Side-chain replacements in a minibinder against NATD1

The target was protein NATD1 from Mirini.

Target sequence: MNCGKLFSSLSSVLRSVCQPISFSRVLELIEHDVQNRRFNMTLPSDTAYVEYFEANGFINLHHIFVPQRYRTIGIGQDLAREVLEYCVENNIKVILSCPYLVTFYKQHPYPQFKKIVKGVVNVKRK

Starting binder sequence: MSEEERLEEELEELFREFRESLEELRRLLAKTKDKADKIALHDFFRRRTRDRFLSFLRKVIPNERIMDMAFEKMEKLRKKYDKIMEEIQQ

Computed backbone of the complex, before any changes:
């Protein structure tokens, strides 16, 4: 019995009970660089990343970088999601001060993100 | 056939498959009412497209001509994706 074709199309995703597992496979795409306080996503010949500060038992996600040529394929969205999912899986509490991540969080108000997002810094441009 | 010609053919095939997947996404979204299911369809499409695209790019480096071709095709796909999503929002 060949089961490999069960997930070859988008319609199979909706019929599959494996869907929650697919959403929790965040470690394939990012590496937590604890020493440099970054979450890295390795790209062909380049790196995208999210930087954080440690603060009062939380991490403050303050900066996201995506190499310019990769900005058109949604790497920023993928990176934001993978970092927050990583934090969910590892029960890491976060503060969001990066405007991009704040916007992403507001646009994707999932219950699992709400459990670990403990603060959002509303930084207005002057 | 040369390695470069092989990669160009693979690139054409890859983006033909991406465009087909995008049309499938459009059809499934039209038939899907549950918001969580719509989000899952978008996530699966984007993740699979991204993973396959990056896998292809790893075969291509350091050939910058084919890299540039690939990113041009991806920009066109993204614009089509954005337009489809805008139309569905109406």
């Amino acid at each position: 019995m060949n089961c490999g074709k069960l997930f070859s199309s988008l319609s199979s995703v909706l019929r599959s009970v494996c869907q929650p597992i697919s959403f929790s496979r965040v470690l394939e795409l990012i590496e937590h660089d604890v020493q440099n306080r970054r979450f890295n996503m390795t790209l062909p010949s380049d790196t995208a990343y999210v930087e954080y500060f440690e603060a009062n038992g939380f991490i403050n996600l303050h900066h996201i970088f995506v190499p310019q040529r990769y900005r058109t394929i949604g790497i920023g969205q993928d990176l934001a999601r993978e970092v927050l999912e990583y934090c969910v899986e590892n029960n890491i509490k976060v503060i969001l001060s990066c405007p991009y991540l704040v916007t992403f969080y507001k646009q994707h108000p999932y219950p699992q993100f709400k459990k670990i997002v403990k603060g959002v810094v509303n930084v207005k441009r002057k | 056939m040369s390695e470069e010609e092989r990669l160009e053919e693979e690139l054409e095939e890859l983006f033909r498959e991406f465009r087909e997947s995008l049309e499938e996404l459009r059809r499934l979204l039209a038939k899907t009412k549950d918001k969580a299911d719509k989000i899952a369809l978008h996530d699966f499409f984007r993740r699979r497209t991204r993973d396959r695209f990056l896998s292809f790019l790893r075969k291509v480096i350091p050939n910058e001509r084919i890299m540039d071709m690939a990113f041009e095709k991806m920009e066109k796909l993204r614009k089509k994706y954005d337009k489809i999503m805008e139309e569905i929002q109406q």

All structures and binding effects described here were computed, not measured, and may be mistaken.

The first variant carried R78H, replacing a binder arginine in helix 3 that hydrogen-bonded to the backbone of target Thr72. Predicted binding was greatly improved, and this variant became the reference. His78 lay against target Ile73, and the binder resettled so that its Arg46 hydrogen-bonded to the backbone of target Gly74. The compact ring probably suited this loop better than a long, flexible chain.

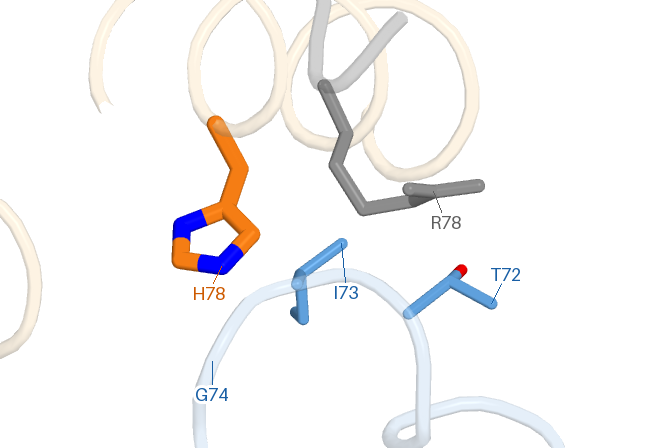
R78H beside target Thr72, Ile73 and Gly74, with the old side chain gray, the new one orange and target residues blue. These views use one predicted model apiece and draw its polar contacts as dashes; some don't hold up in repeat predictions, and the text doesn't count them.

R47D reversed a charge in helix 2, where Arg47 paired with target Glu82 but lay near target Arg25 and Arg81. The variant underperformed the reference in silico. Asp47 formed a salt bridge with target Arg81, yet approached the target's Asp78 and Glu82, whose repulsion may have outweighed the gain.

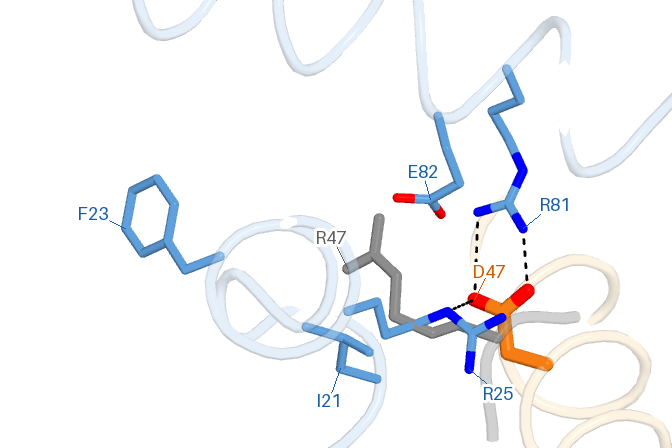
R47D near target Arg25, Arg81 and Glu82.

R52V shortened a helix 2 residue that rested on target Leu6. The replacement was predicted to weaken binding. Valine only grazed that leucine, and its shorter reach or poorer helix propensity may have been responsible.

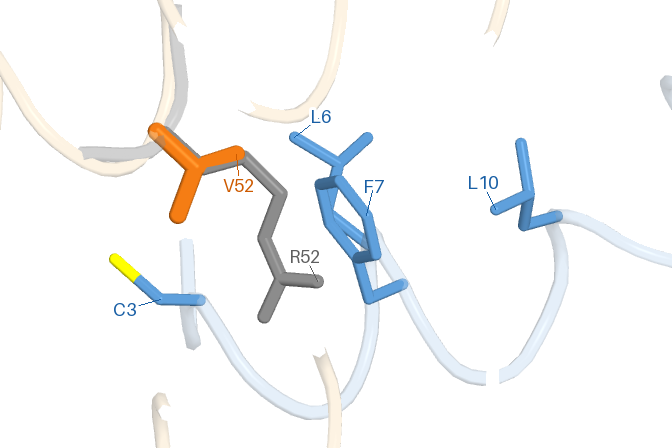
R52V near target Leu6, Phe7 and Leu10.

R47I removed the charge that paired with target Glu82. Predicted binding was reduced. Ile47 leaned on target Arg25, while the binder lost contact with target Val13, Leu14 and Tyr110. Aspartate and isoleucine both gave up the Glu82 salt bridge, suggesting that it was worth keeping despite the positive charges nearby.

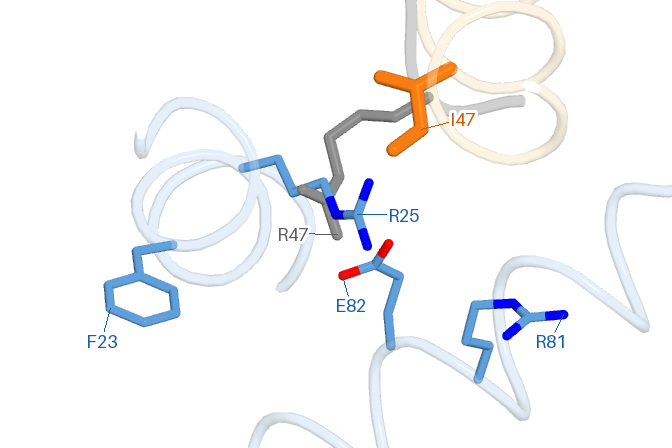
R47I near target Phe23, Arg25 and Glu82.

L25F enlarged a helix 1 residue that had no persistent contact with the target in the reference. It was predicted to be tolerated, without a gain, and was not kept. Phenylalanine found no partner either, and a few contacts lost elsewhere seemed to matter little.

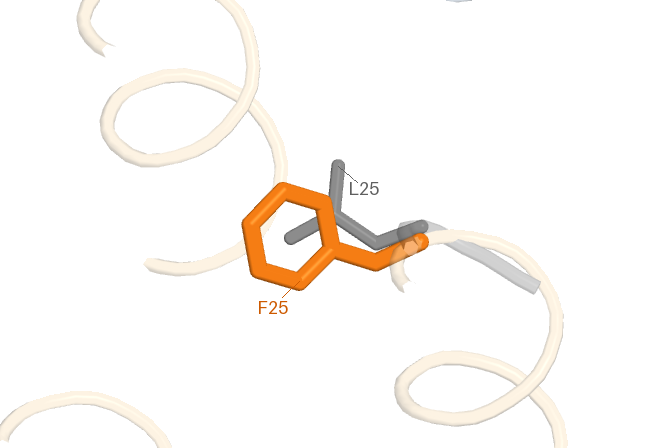
L25F, with no target residue close enough to be drawn.

E13I/F71E changed Glu13, which had no lasting target contact in helix 1, and Phe71, which lay against target Arg69, Tyr70 and Ile73 from helix 3. The pair was predicted to be severely damaging. No reliable complex emerged. Loss of the aromatic ring was a plausible cause, although this variant could not separate the two replacements.

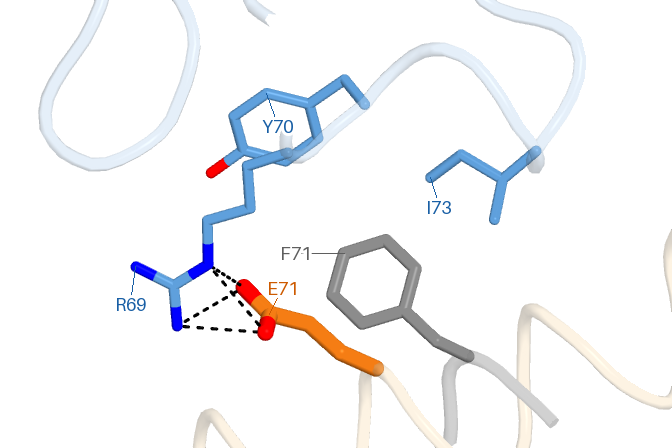
F71E beside target Arg69, Tyr70 and Ile73.

F71Y added only a hydroxyl to that same ring. Predicted binding was sharply reduced, and the binder could not be placed with confidence. The site may have had neither room nor a hydrogen-bond partner for the hydroxyl.

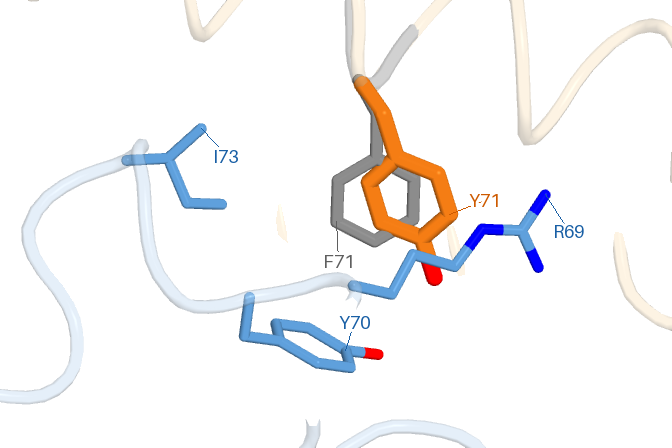
F71Y laid onto the reference pose, beside target Arg69, Tyr70 and Ile73.

I39V/E64R altered Ile39 in helix 2, which touched target Tyr110, and Glu64 in helix 3, which formed a salt bridge with target Arg69. The variant underperformed badly in silico and gave no dependable binding mode. Setting one arginine against another was likely unfavorable, but the shortened residue 39 could also have contributed.

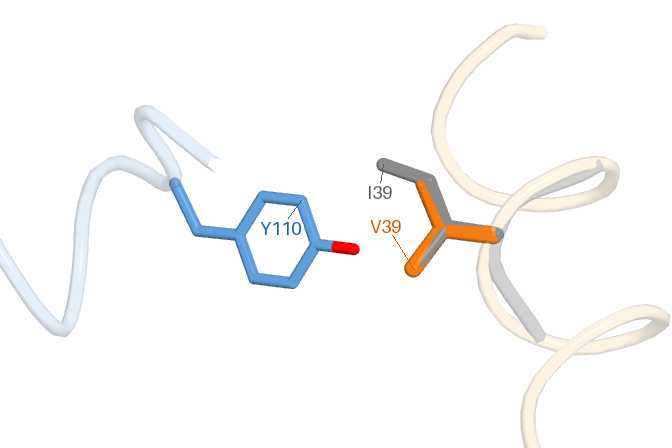
I39V laid onto the reference pose, beside target Tyr110.

L54F/M85F replaced Leu54 in helix 2, which contacted target Leu43 and Pro44, and Met85 in helix 3, which made no stable target contact. The pair was predicted to be advantageous and became the new reference. Phe54 kept the leucine's partners and also reached target Tyr70 and Ile75, while Phe85 met target Gln107 and His108. Either ring, or both, may have helped by covering more surface.

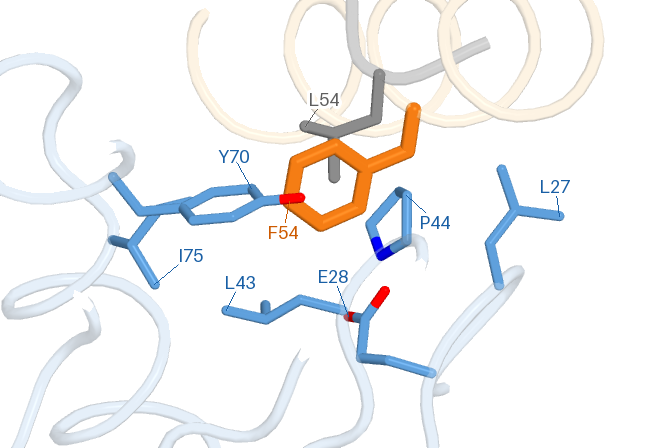
L54F among target Leu43, Pro44, Tyr70 and Ile75.

A40E lengthened a helix 2 alanine that just brushed target Tyr110. Predicted binding was essentially unchanged, and the reference stood. Glu40 contacted that tyrosine and paired with target Arg81, but binder Asp43 moved near target Asp78, perhaps offsetting the benefit.

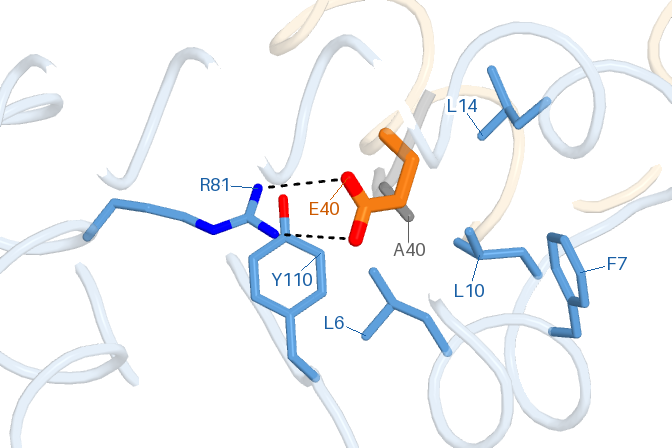
A40E near target Arg81 and Tyr110.

E75Q neutralized a helix 3 residue resting against target Thr72. It was predicted to be tolerated but brought no advantage and was set aside. Glutamine made the same contact, so the charge appeared unimportant.

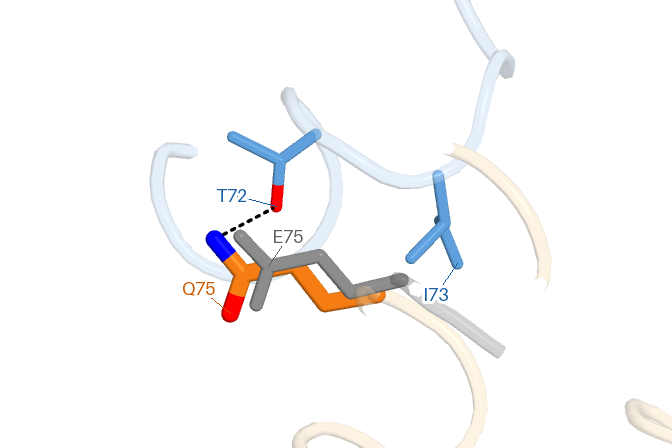
E75Q beside target Thr72 and Ile73.

Q89L replaced a glutamine at the end of helix 3 that lightly touched target Gln107. The variant performed about as well as the reference in silico and was not adopted. Leucine made fuller contact with Gln107, but this polar partner probably offered little reward for a hydrophobic group.

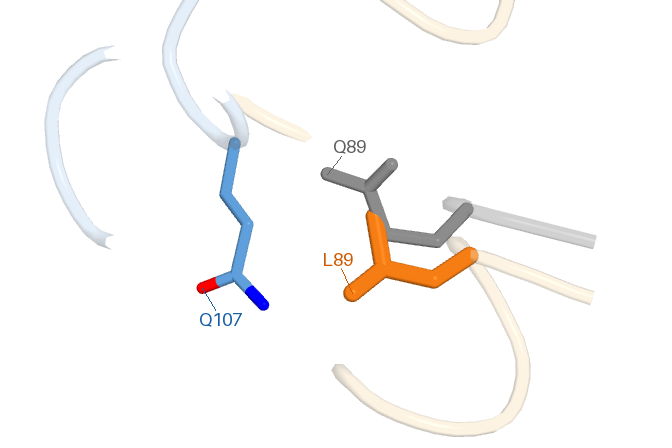
Q89L beside target Gln107.

F44D put a small acid in place of a helix 2 ring that lay on target Val17 and Cys18. It was predicted to strengthen binding and was carried forward into the reference. Asp44 formed a salt bridge with target Arg81. Neighboring binder Asp43 gave up its own bridge to that arginine, instead hydrogen-bonding to it through the backbone and also to target His108, while binder Ile39 reached target Pro109. This polar network apparently outweighed the lost hydrophobic contact.

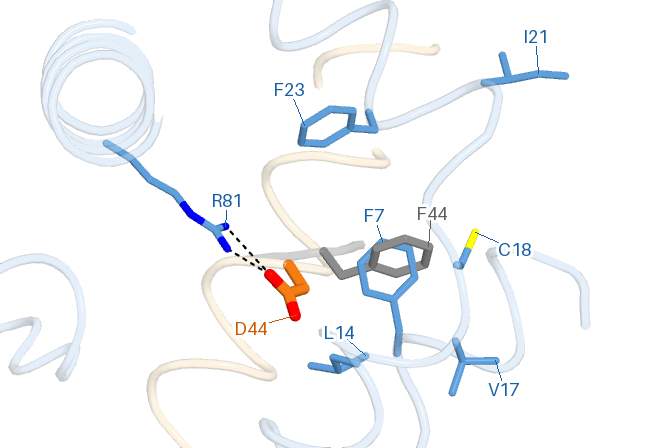
F44D near target Val17, Cys18 and Arg81.

H78K/F85M replaced His78, which by then contacted target Ile73 and Gly74 and hydrogen-bonded to the Gly74 backbone, and Phe85, which lay on target Gln107 and His108. Predicted binding was reduced. Lys78 stayed against the loop without that hydrogen bond, and Met85 made no lasting contact. Either loss could have accounted for the result.

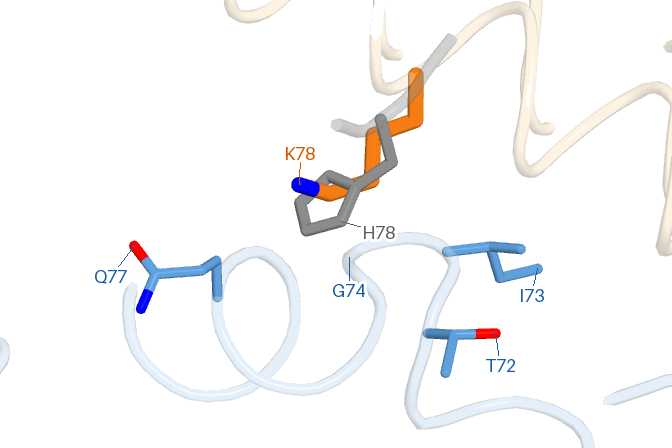
H78K beside target Ile73 and Gly74.

R46W replaced a helix 2 arginine that hydrogen-bonded to the backbone of target Gly74 and paired with target Asp78. The replacement was predicted to weaken binding greatly. Tryptophan found no stable partner, and as the binder moved, its Asp43 and Asp44 lost their bonds to target Arg81. The arginine had probably helped hold this stretch of helix in position.

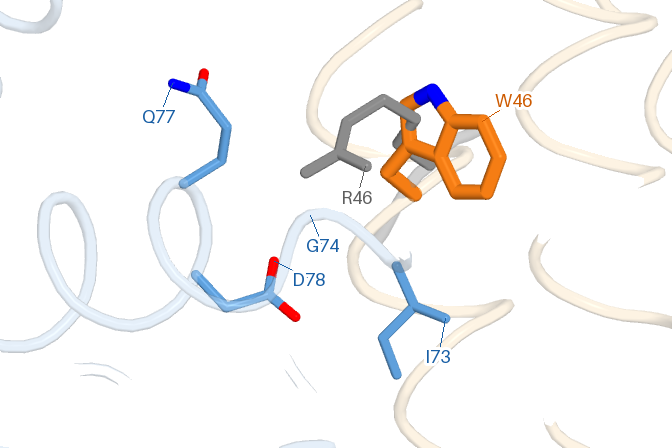
R46W near target Gly74 and Asp78.

A36I enlarged a helix 2 alanine with no persistent target contact. Predicted binding was about the same, so the reference was retained. Ile36 reached target Tyr110, but binder Asp43 lost its hydrogen bonds to target Arg81 and His108, and these effects may have cancelled.

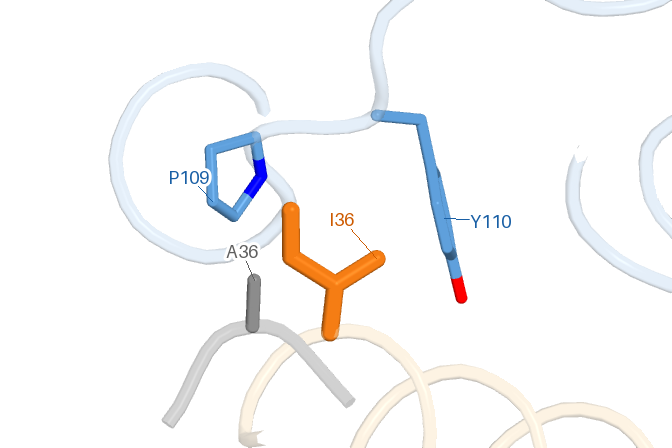
A36I beside target Pro109 and Tyr110.

A40V/F54V changed Ala40, at the fringe of target Tyr110, and Phe54, which contacted target Leu43, Pro44, Tyr70 and Ile75. The pair was predicted to be damaging. Val40 touched the tyrosine, but Val54 retained only Pro44, and the bridge from binder Asp44 to target Arg81 disappeared. An underfilled site at position 54 was a likely explanation, though neither replacement was tested alone.

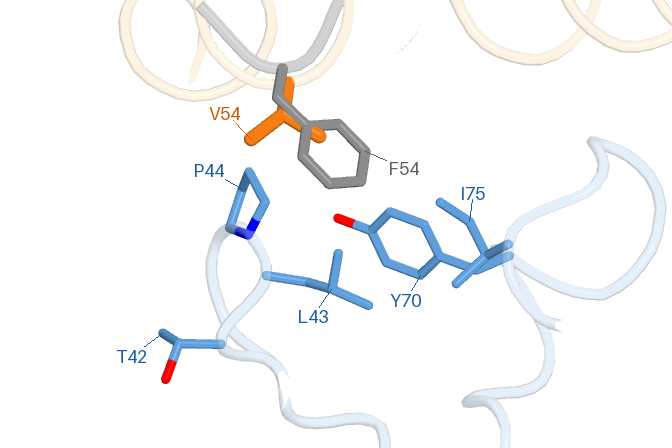
F54V among target Leu43, Pro44, Tyr70 and Ile75.

S55L/F71E replaced Ser55, a helix 2 residue with no regular target partner, and Phe71, the ring against target Arg69, Tyr70 and Ile73. The variant strongly underperformed in silico. Leu55 found no partner, while Glu71 formed a salt bridge with Arg69 but lost Tyr70 and Ile73. Together with the other variants at position 71, this suggested that a polar group could not substitute for the plain ring's nonpolar fit.

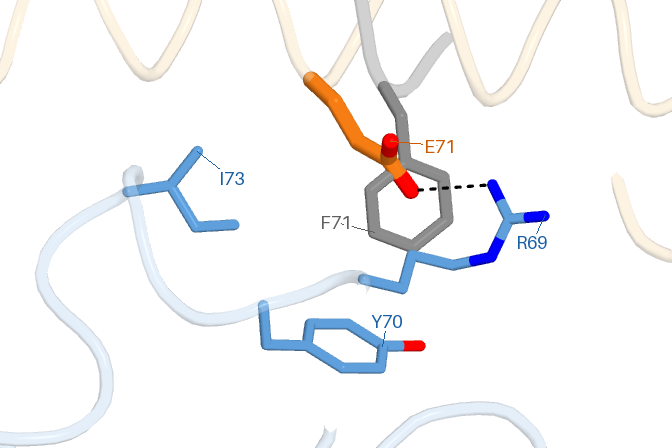
F71E near target Arg69, Tyr70 and Ile73.

The best design overall carried R78H/L54F/M85F/F44D. Its predicted binding was greatly improved over the start, and its interface was modelled with confidence.

Final binder sequence: MSEEERLEEELEELFREFRESLEELRRLLAKTKDKADKIALHDDFRRRTRDRFFSFLRKVIPNERIMDMAFEKMEKLHKKYDKIFEEIQQ

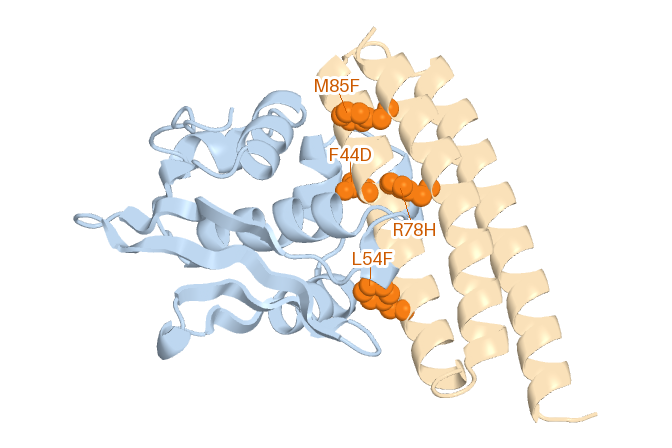
The final complex, with the target pale blue, the binder pale orange and side chains that differ from the start shown as orange spheres.

The predictions favored a binder that used helices 2 and 3 to cover the target's nonpolar surface at Leu43, Pro44, Tyr70, Ile73 and Ile75. There they favored phenylalanine at binder position 71, probably phenylalanine at 54, and histidine at 78 against target Ile73 and Gly74. Phe85 extended the interface to target Gln107 and His108, although its contribution was never isolated.

Around this patch, the predictions favored matched charges: binder Arg46 facing target Asp78, Arg47 facing target Glu82, Asp44 facing target Arg81, and probably Glu64 facing target Arg69. They disfavored a hydroxyl or acid at position 71, tryptophan at 46, loss of the positive charge at 47, valine at 52 and, less certainly, a small side chain at 54. Extra contacts from positions 36, 40 and 89 brought no predicted gain, and a new salt bridge did not make up for a more valuable interaction lost.